Editing a nanobody against a Verrucomicrobiae DUF2288 protein

The target was a DUF2288 domain-containing protein from Verrucomicrobiae.

Target sequence: MSEPSPNIHSSSNSDPMFYGVLGDDQTTSLEKLEKYTGIVEWSYLKPHYKNEALIFVDLSLSITEVGEALANDDADKVSLWRSTGDIITPSAPHASYWEESQTKFKALVVSPFVLIQPIQSK

Starting nanobody sequence: EVQLVESGGGVVQPGGSLRLSCAASGFLLIYYGTSWVRQAPGKGPEWVSSIRGLAGTTLYADSVKGRFTISRDNSKNTLYLQMNSLRPEDTALYYCAKENRSYGGGFDYSSQGTLVTVSS

Predicted starting complex, target first:
Amino acid sequence: MSEPSPNIHSSSNSDPMFYGVLGDDQTTSLEKLEKYTGIVEWSYLKPHYKNEALIFVDLSLSITEVGEALANDDADKVSLWRSTGDIITPSAPHASYWEESQTKFKALVVSPFVLIQPIQSK
Amino acid sequence: EVQLVESGGGVVQPGGSLRLSCAASGFLLIYYGTSWVRQAPGKGPEWVSSIRGLAGTTLYADSVKGRFTISRDNSKNTLYLQMNSLRPEDTALYYCAKENRSYGGGFDYSSQGTLVTVSS
């Protein structure tokens, strides 16, 4: 028996947690992650790609949620996401496409990794 | 604005096949996980199949494994579900959905659905 999956659970009709949580320990952790999140061009990421430090995060997931799991050594979550393809290491065809298109990315550094999500203009 | 428009439903005999299509606009299927969901009459929604964005990894419910195949055409931004060896219990309203797990897991947009009836 499957329970109905909620669609969008507006836990107050709020958008992503990046904006709505300030002033407690969780908010402080989120503020740290947002501080390290930025918009970068592929040229910035290319050295990290060559060092196998990039992690692509499916755009259905929050980049900060994945970053928190990595920072907390949550091996179970990371292993699950890799097995489902929710996170992957980019391959040479991906890198070639992004270099040619000069794609911009939301990036979050969780050393030694750099998490990335392409920014869709269209 | 995000839109999902599906087609391909109909009536088919047991053992038959149907192919569902779902044209997406407002987002790129290559970057987002997307799913097919079905709802049989009088029942709750049941997840059927998903395809990951960039990874392209496909996932299936046990009840459809080996019979259904999810795929997509990135140049047309269209998701497909090939349904083979259909059974009466596959009768349901089928819809496609855009995943957004930041909101407590699930989908933020879905199509209206297309009816698949497997009978006789």

All structures and binding changes described here were predicted by computation, and none was confirmed by measurement.

Round 1 made L28I, at a binder leucine that lay against target Gln120 and hydrogen-bonded to it through the backbone. The variant was predicted to bind less tightly than the parent, the best design so far. It could not be placed reliably on the target, but branching closer to the backbone may have disturbed the fit.

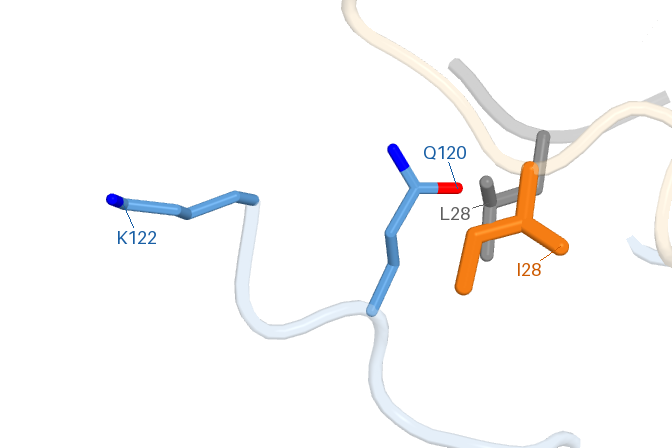
L28I beside target Gln120 and Lys122, with the old side chain gray, the new one orange and target residues blue. In every panel, a dashed line is a polar contact in that particular model; the description keeps to bonds found in a majority of the models.

Round 2 combined Y31L/Y32V/T57S. Binder Tyr31 touched target Phe56, Leu59, Pro118 and Gln120, paired backbones with Leu59 and hydrogen-bonded to Trp98. Binder Tyr32 met target Leu59 and Ser60, and binder Thr57 met target Thr84. Introducing these edits gave far looser predicted binding, with no dependable pose. Losing the well-connected Tyr31 ring was a plausible cause, though not an isolated one.

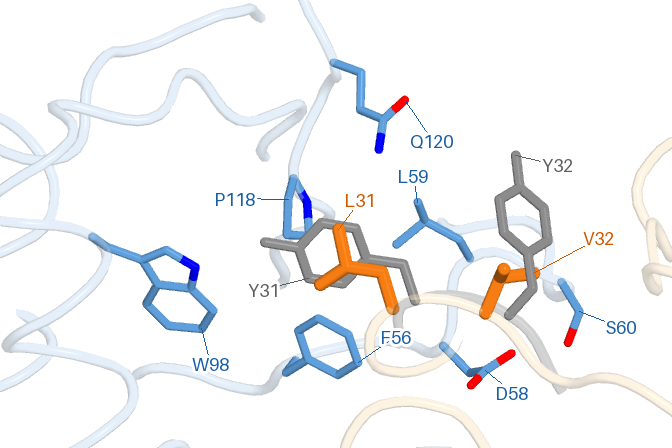
Y31L and Y32V among target Phe56, Leu59, Ser60 and Trp98.

Round 3 tried R101G. Binder Arg101 formed a salt bridge with target Asp86, rested on Leu61 and hydrogen-bonded with Ser60, including backbone to backbone. Carrying glycine, the binder formed a far weaker modelled interaction than the parent. Its placement was uncertain, but removing the side chain probably cost both packing and charge pairing.

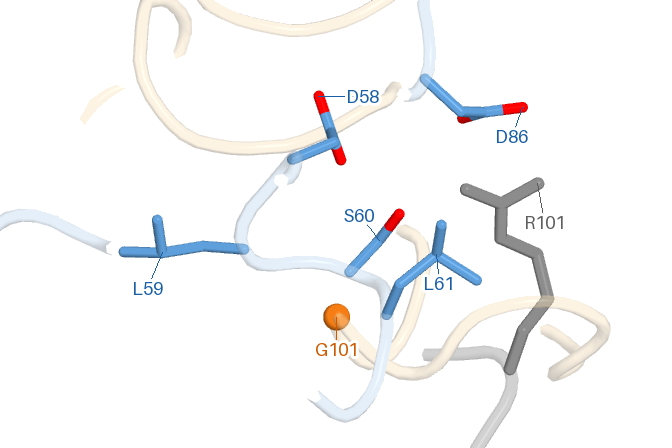
R101G laid onto the parent's pose, near target Ser60, Leu61 and Asp86.

Round 4 made L54Y, where the binder's leucine nestled among target Phe56, Ile88, His94 and Trp98. This variant was expected to bind less tightly. No clear pose emerged, though a bulky ring with a polar tip may suit this largely hydrophobic patch less well.

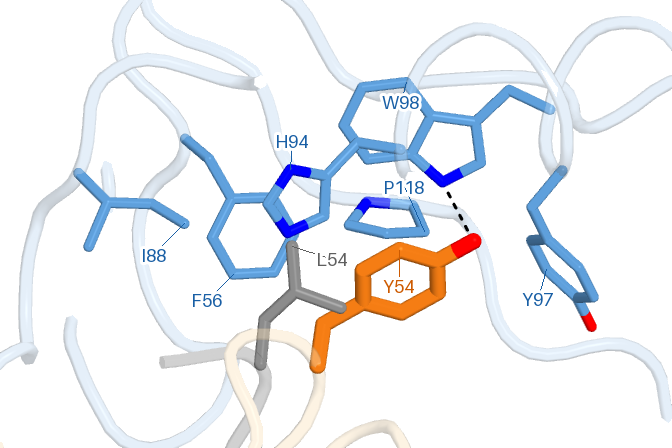
L54Y among target Phe56, Ile88, His94 and Trp98.

Round 5 tested S102Y, replacing a binder serine that hydrogen-bonded to the backbone of target Ser62. Predicted binding held about steady, and the parent was kept. The tyrosine leaned against Ser62 instead, perhaps making up for the lost bond with packing.

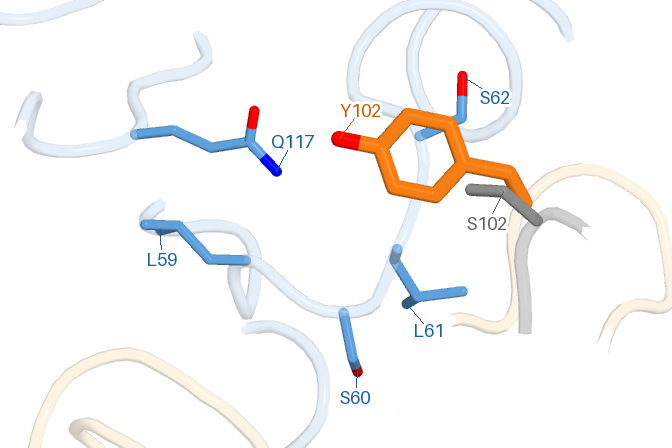
S102Y beside target Ser60, Leu61 and Ser62.

Round 6 joined F27T/L54V/T57D. Binder Phe27 grazed target Gln120, binder Leu54 sat in the hydrophobic patch, and binder Thr57 touched target Thr84. The computed interaction was far weaker than the parent's, and its geometry unresolved. Valine may have underfilled the patch, but any of the edits could have contributed.

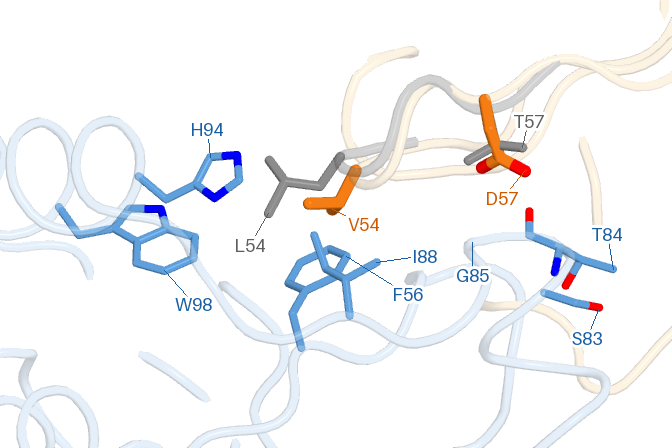
L54V and T57D laid onto the parent's pose, near target Phe56, Thr84 and Ile88.

Round 7 made L54D alone, changing the binder's contact with target Phe56, Ile88, His94 and Trp98. The variant was predicted to bind far less tightly. It had no reliable pose, but burying a charge among these side chains would likely be costly.

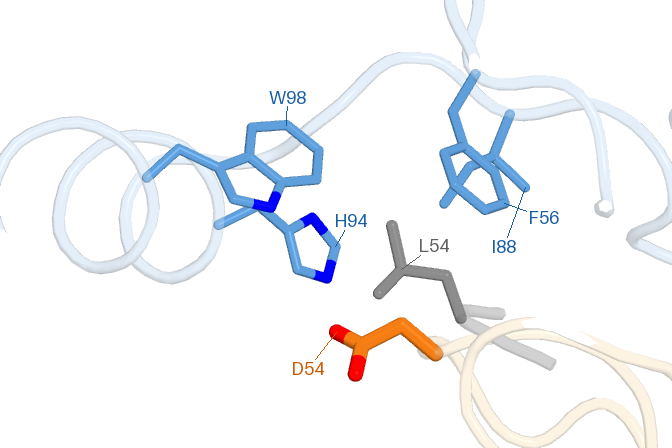
L54D laid onto the parent's pose, among target Phe56, Ile88, His94 and Trp98.

Round 8 combined Y32N/L54Q/F107W. Binder Tyr32 lay on target Leu59 and Ser60, binder Leu54 occupied the patch, and binder Phe107 had no consistent target contact. With these edits came far looser predicted binding and no settled pose. A polar glutamine in the patch was a reasonable suspect, although its effect was not separated from the others.

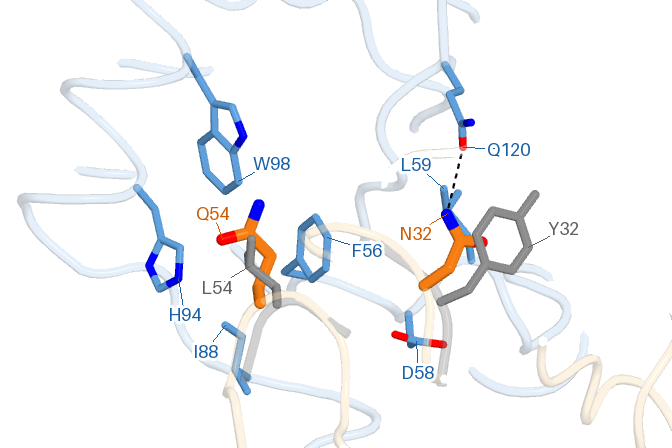
L54Q and Y32N near target Phe56, Leu59, Ile88 and Trp98.

Round 9 tried S102T, at the binder serine bonded to the backbone of target Ser62. The modelled interaction roughly matched that of the parent, which stayed. Threonine only brushed target Ser60 and Ser62, suggesting that the serine's hydrogen bond mattered little.

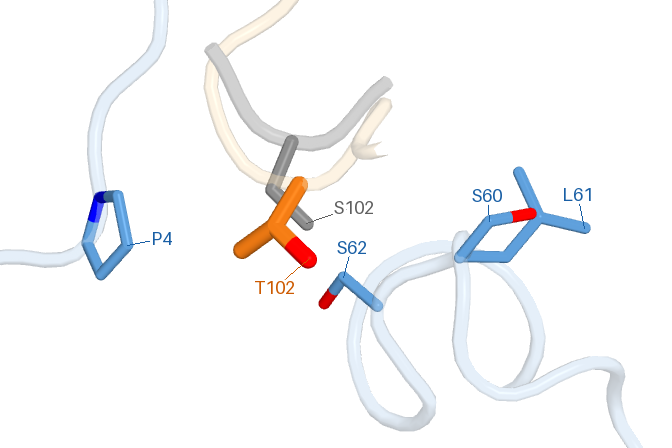
S102T beside target Ser60, Leu61 and Ser62.

Round 10 made N100G, at a binder asparagine that scarcely reached target Ser60. The variant was expected to bind far less tightly and could not be positioned with confidence. So faint a contact did not explain the loss. Glycine may have loosened the loop carrying binder Arg101.

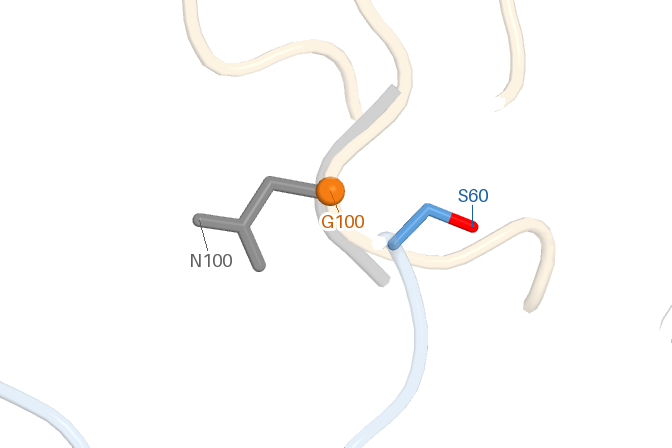
N100G laid onto the parent's pose, beside target Ser60.

Round 11 tested G33V, where the binder's backbone hydrogen-bonded to target Asp58. Introducing valine made predicted binding far looser. The new contacts were unclear, but a branched side chain may have crowded this close approach.

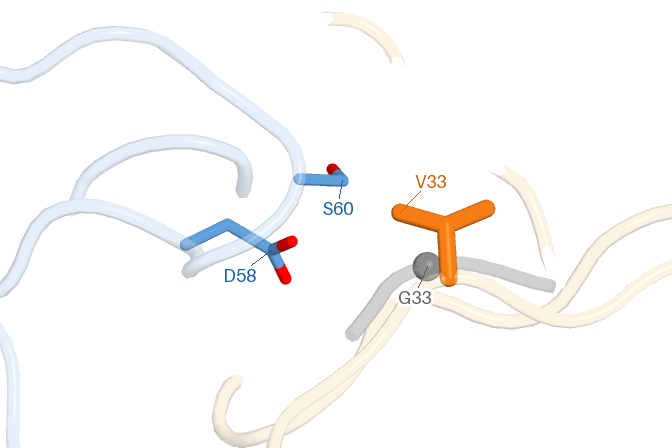
G33V beside target Asp58 and Ser60.

Round 12 returned with L28T to the binder leucine lying against target Gln120. Carrying threonine, the binder formed a weaker computed interaction, without a trustworthy pose. Threonine and isoleucine both branch next to the backbone, so shape may have mattered more here than polarity.

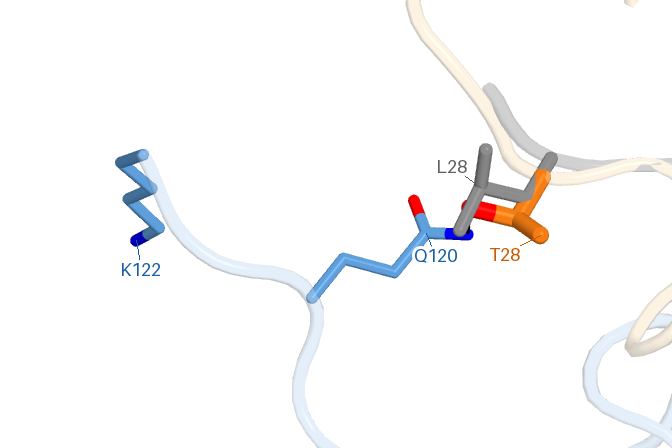
L28T beside target Gln120 and Lys122.

Round 13 joined L28I/Y32R/G53K. Binder Leu28 met target Gln120, binder Tyr32 met target Leu59 and Ser60, and the backbone of binder Gly53 bonded to target Asp58. The variant was predicted to bind far less tightly, with no clear placement. L28I had already hurt alone, and the long, charged replacements may have added crowding.

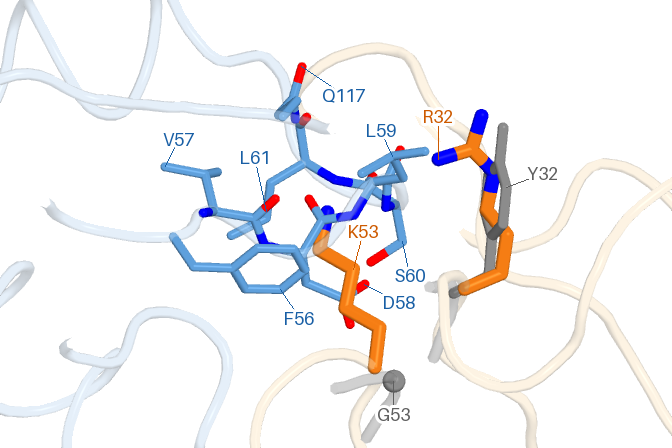
Y32R and G53K laid onto the parent's pose, near target Asp58, Leu59 and Ser60.

Round 14 combined Y32N/R101H/G105V. Binder Tyr32 touched target Leu59 and Ser60, binder Arg101 engaged target Ser60, Leu61 and Asp86, and binder Gly105 skimmed target Pro6 and Asn7. The edits brought tighter predicted binding, and this design became the parent.

Binder Asn32 kept the tyrosine's partners. His101 retained the backbone bond with target Ser60 and rested on Ser60 and Leu61, but lacked the salt bridge. Binder Val105 made no lasting target contact, and binder Ala55 lost touch with target Ile88. These contacts did not explain the gain, and no single edit could be credited.

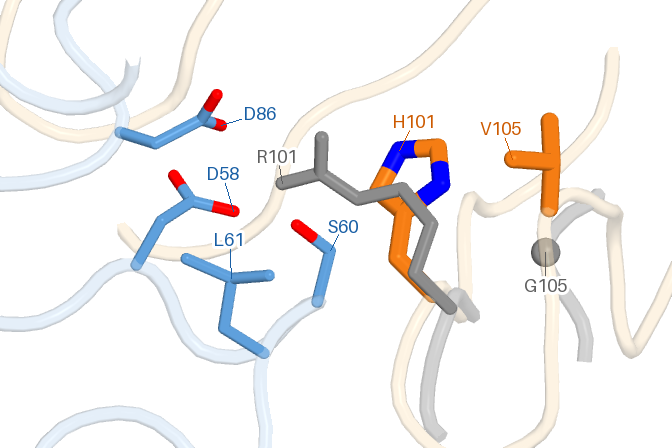
R101H and G105V with target Asp58, Ser60, Leu61 and Asp86.

Round 15 applied Y31N/G53E/H101F to the new parent. Binder Tyr31 contacted target Phe56, Leu59, Trp98 and Pro118, binder Gly53 bonded to target Asp58, and binder His101 met target Ser60 and Leu61. The modelled interaction was far weaker, and the pose indeterminate. Losing the tyrosine ring or placing glutamate near the acidic Asp58 could each have contributed.

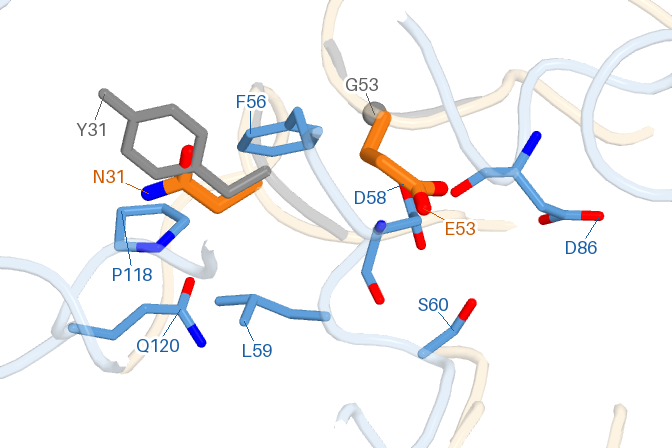
Y31N and G53E laid onto the parent's pose, near target Phe56, Asp58 and Leu59.

Round 16 made H101R, at the binder histidine resting on target Ser60 and Leu61. The variant was predicted to bind more tightly and became the parent. Arginine regained the salt bridge with target Asp86 and the extra hydrogen bond to Ser60, probably thanks to its reach and charge. Binder Arg52 also shifted its packing from target Thr84 to Asp86. By inference, the gain in round 14 had come from Y32N, G105V or both.

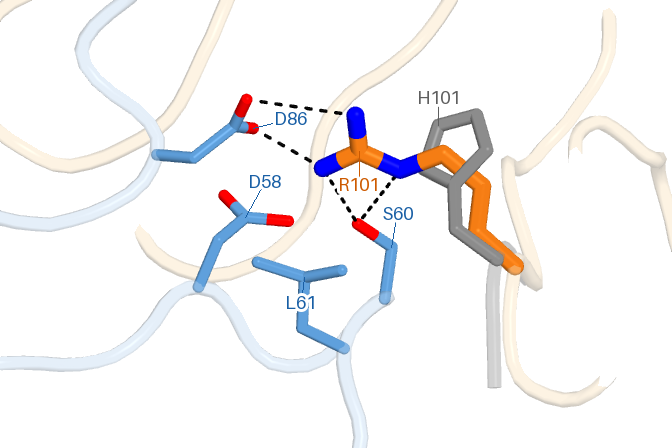
H101R beside target Ser60, Leu61 and Asp86.

Round 17 tried G33A, at the binder glycine whose backbone bonded to target Asp58. Introducing alanine tightened predicted binding, and the edit was carried forward. The backbone bond remained, and binder Tyr103 gained contact with target Leu30. A methyl group may have steadied the loop while fitting a space too small for valine.

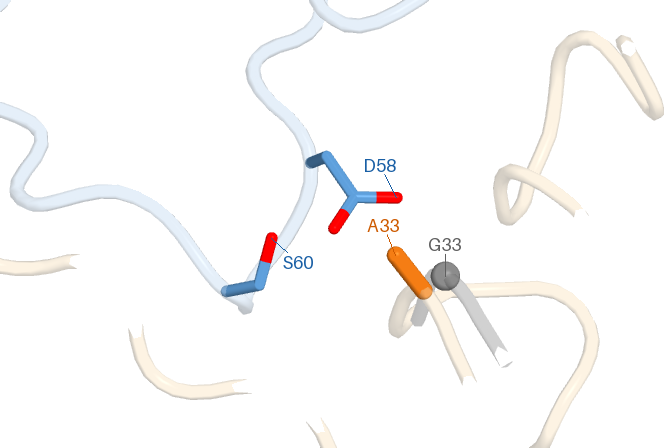
G33A beside target Asp58 and Ser60.

Round 18 combined Y31L/N32I/L54W. Binder Tyr31 contacted target Phe56, Leu59, Trp98, Pro118 and Gln120, binder Asn32 touched target Leu59 and Ser60, and binder Leu54 filled the hydrophobic patch. Carrying these edits, the binder formed a far weaker computed interaction, with no convincing pose. The loss of Tyr31 and an oversized tryptophan were both plausible causes.

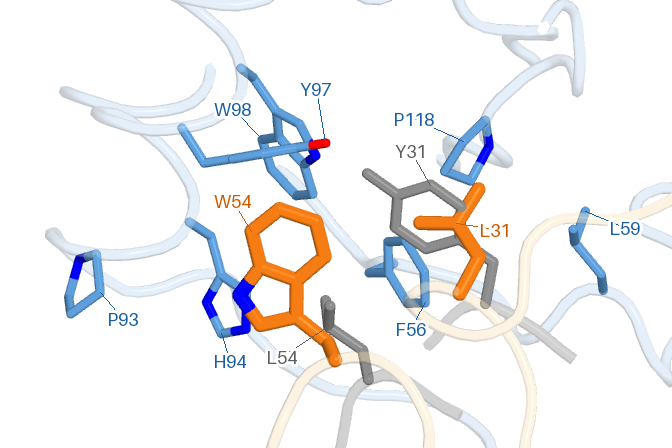
Y31L and L54W among target Phe56, Leu59, His94 and Trp98.

The best design was the one from round 17, carrying Y32N/G33A/G105V. It was predicted to bind far more tightly than the starting nanobody, with moderate confidence in the modelled interface.

Final nanobody sequence: EVQLVESGGGVVQPGGSLRLSCAASGFLLIYNATSWVRQAPGKGPEWVSSIRGLAGTTLYADSVKGRFTISRDNSKNTLYLQMNSLRPEDTALYYCAKENRSYGVGFDYSSQGTLVTVSS

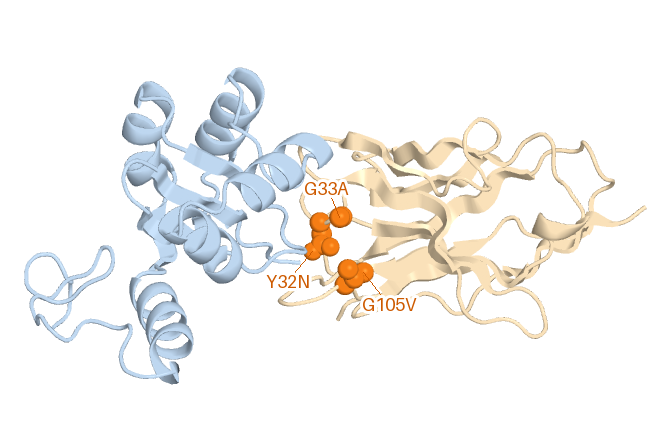
The whole final complex, with the target pale blue, the binder pale orange and side chains that differ from the start as orange spheres.

The predictions favored a binder built around Tyr31, Leu54 and Arg101. Tyrosine at 31 offered broad packing and a hydrogen bond to target Trp98, although it was never edited alone. Position 54 suited a medium-sized aliphatic side chain against target Phe56, Ile88, His94 and Trp98. Position 101 suited a long, positive one, which joined binder Arg52 in pairing with target Asp86.

Around that core, the predictions favored small binder residues where the backbone met target Asp58, namely alanine at 33 and, less certainly, glycine at 53. They also favored keeping binder Leu28 and Asn100 and adopting Asn32 with Val105, while position 102 accepted serine, threonine or tyrosine. Binder Tyr103 added contacts with target Leu30 and Glu65 in the final model. The changes to avoid in the binder were branching near the backbone at 28 or 33, a negative charge or bulky ring at 54, and glycine at 100 or 101.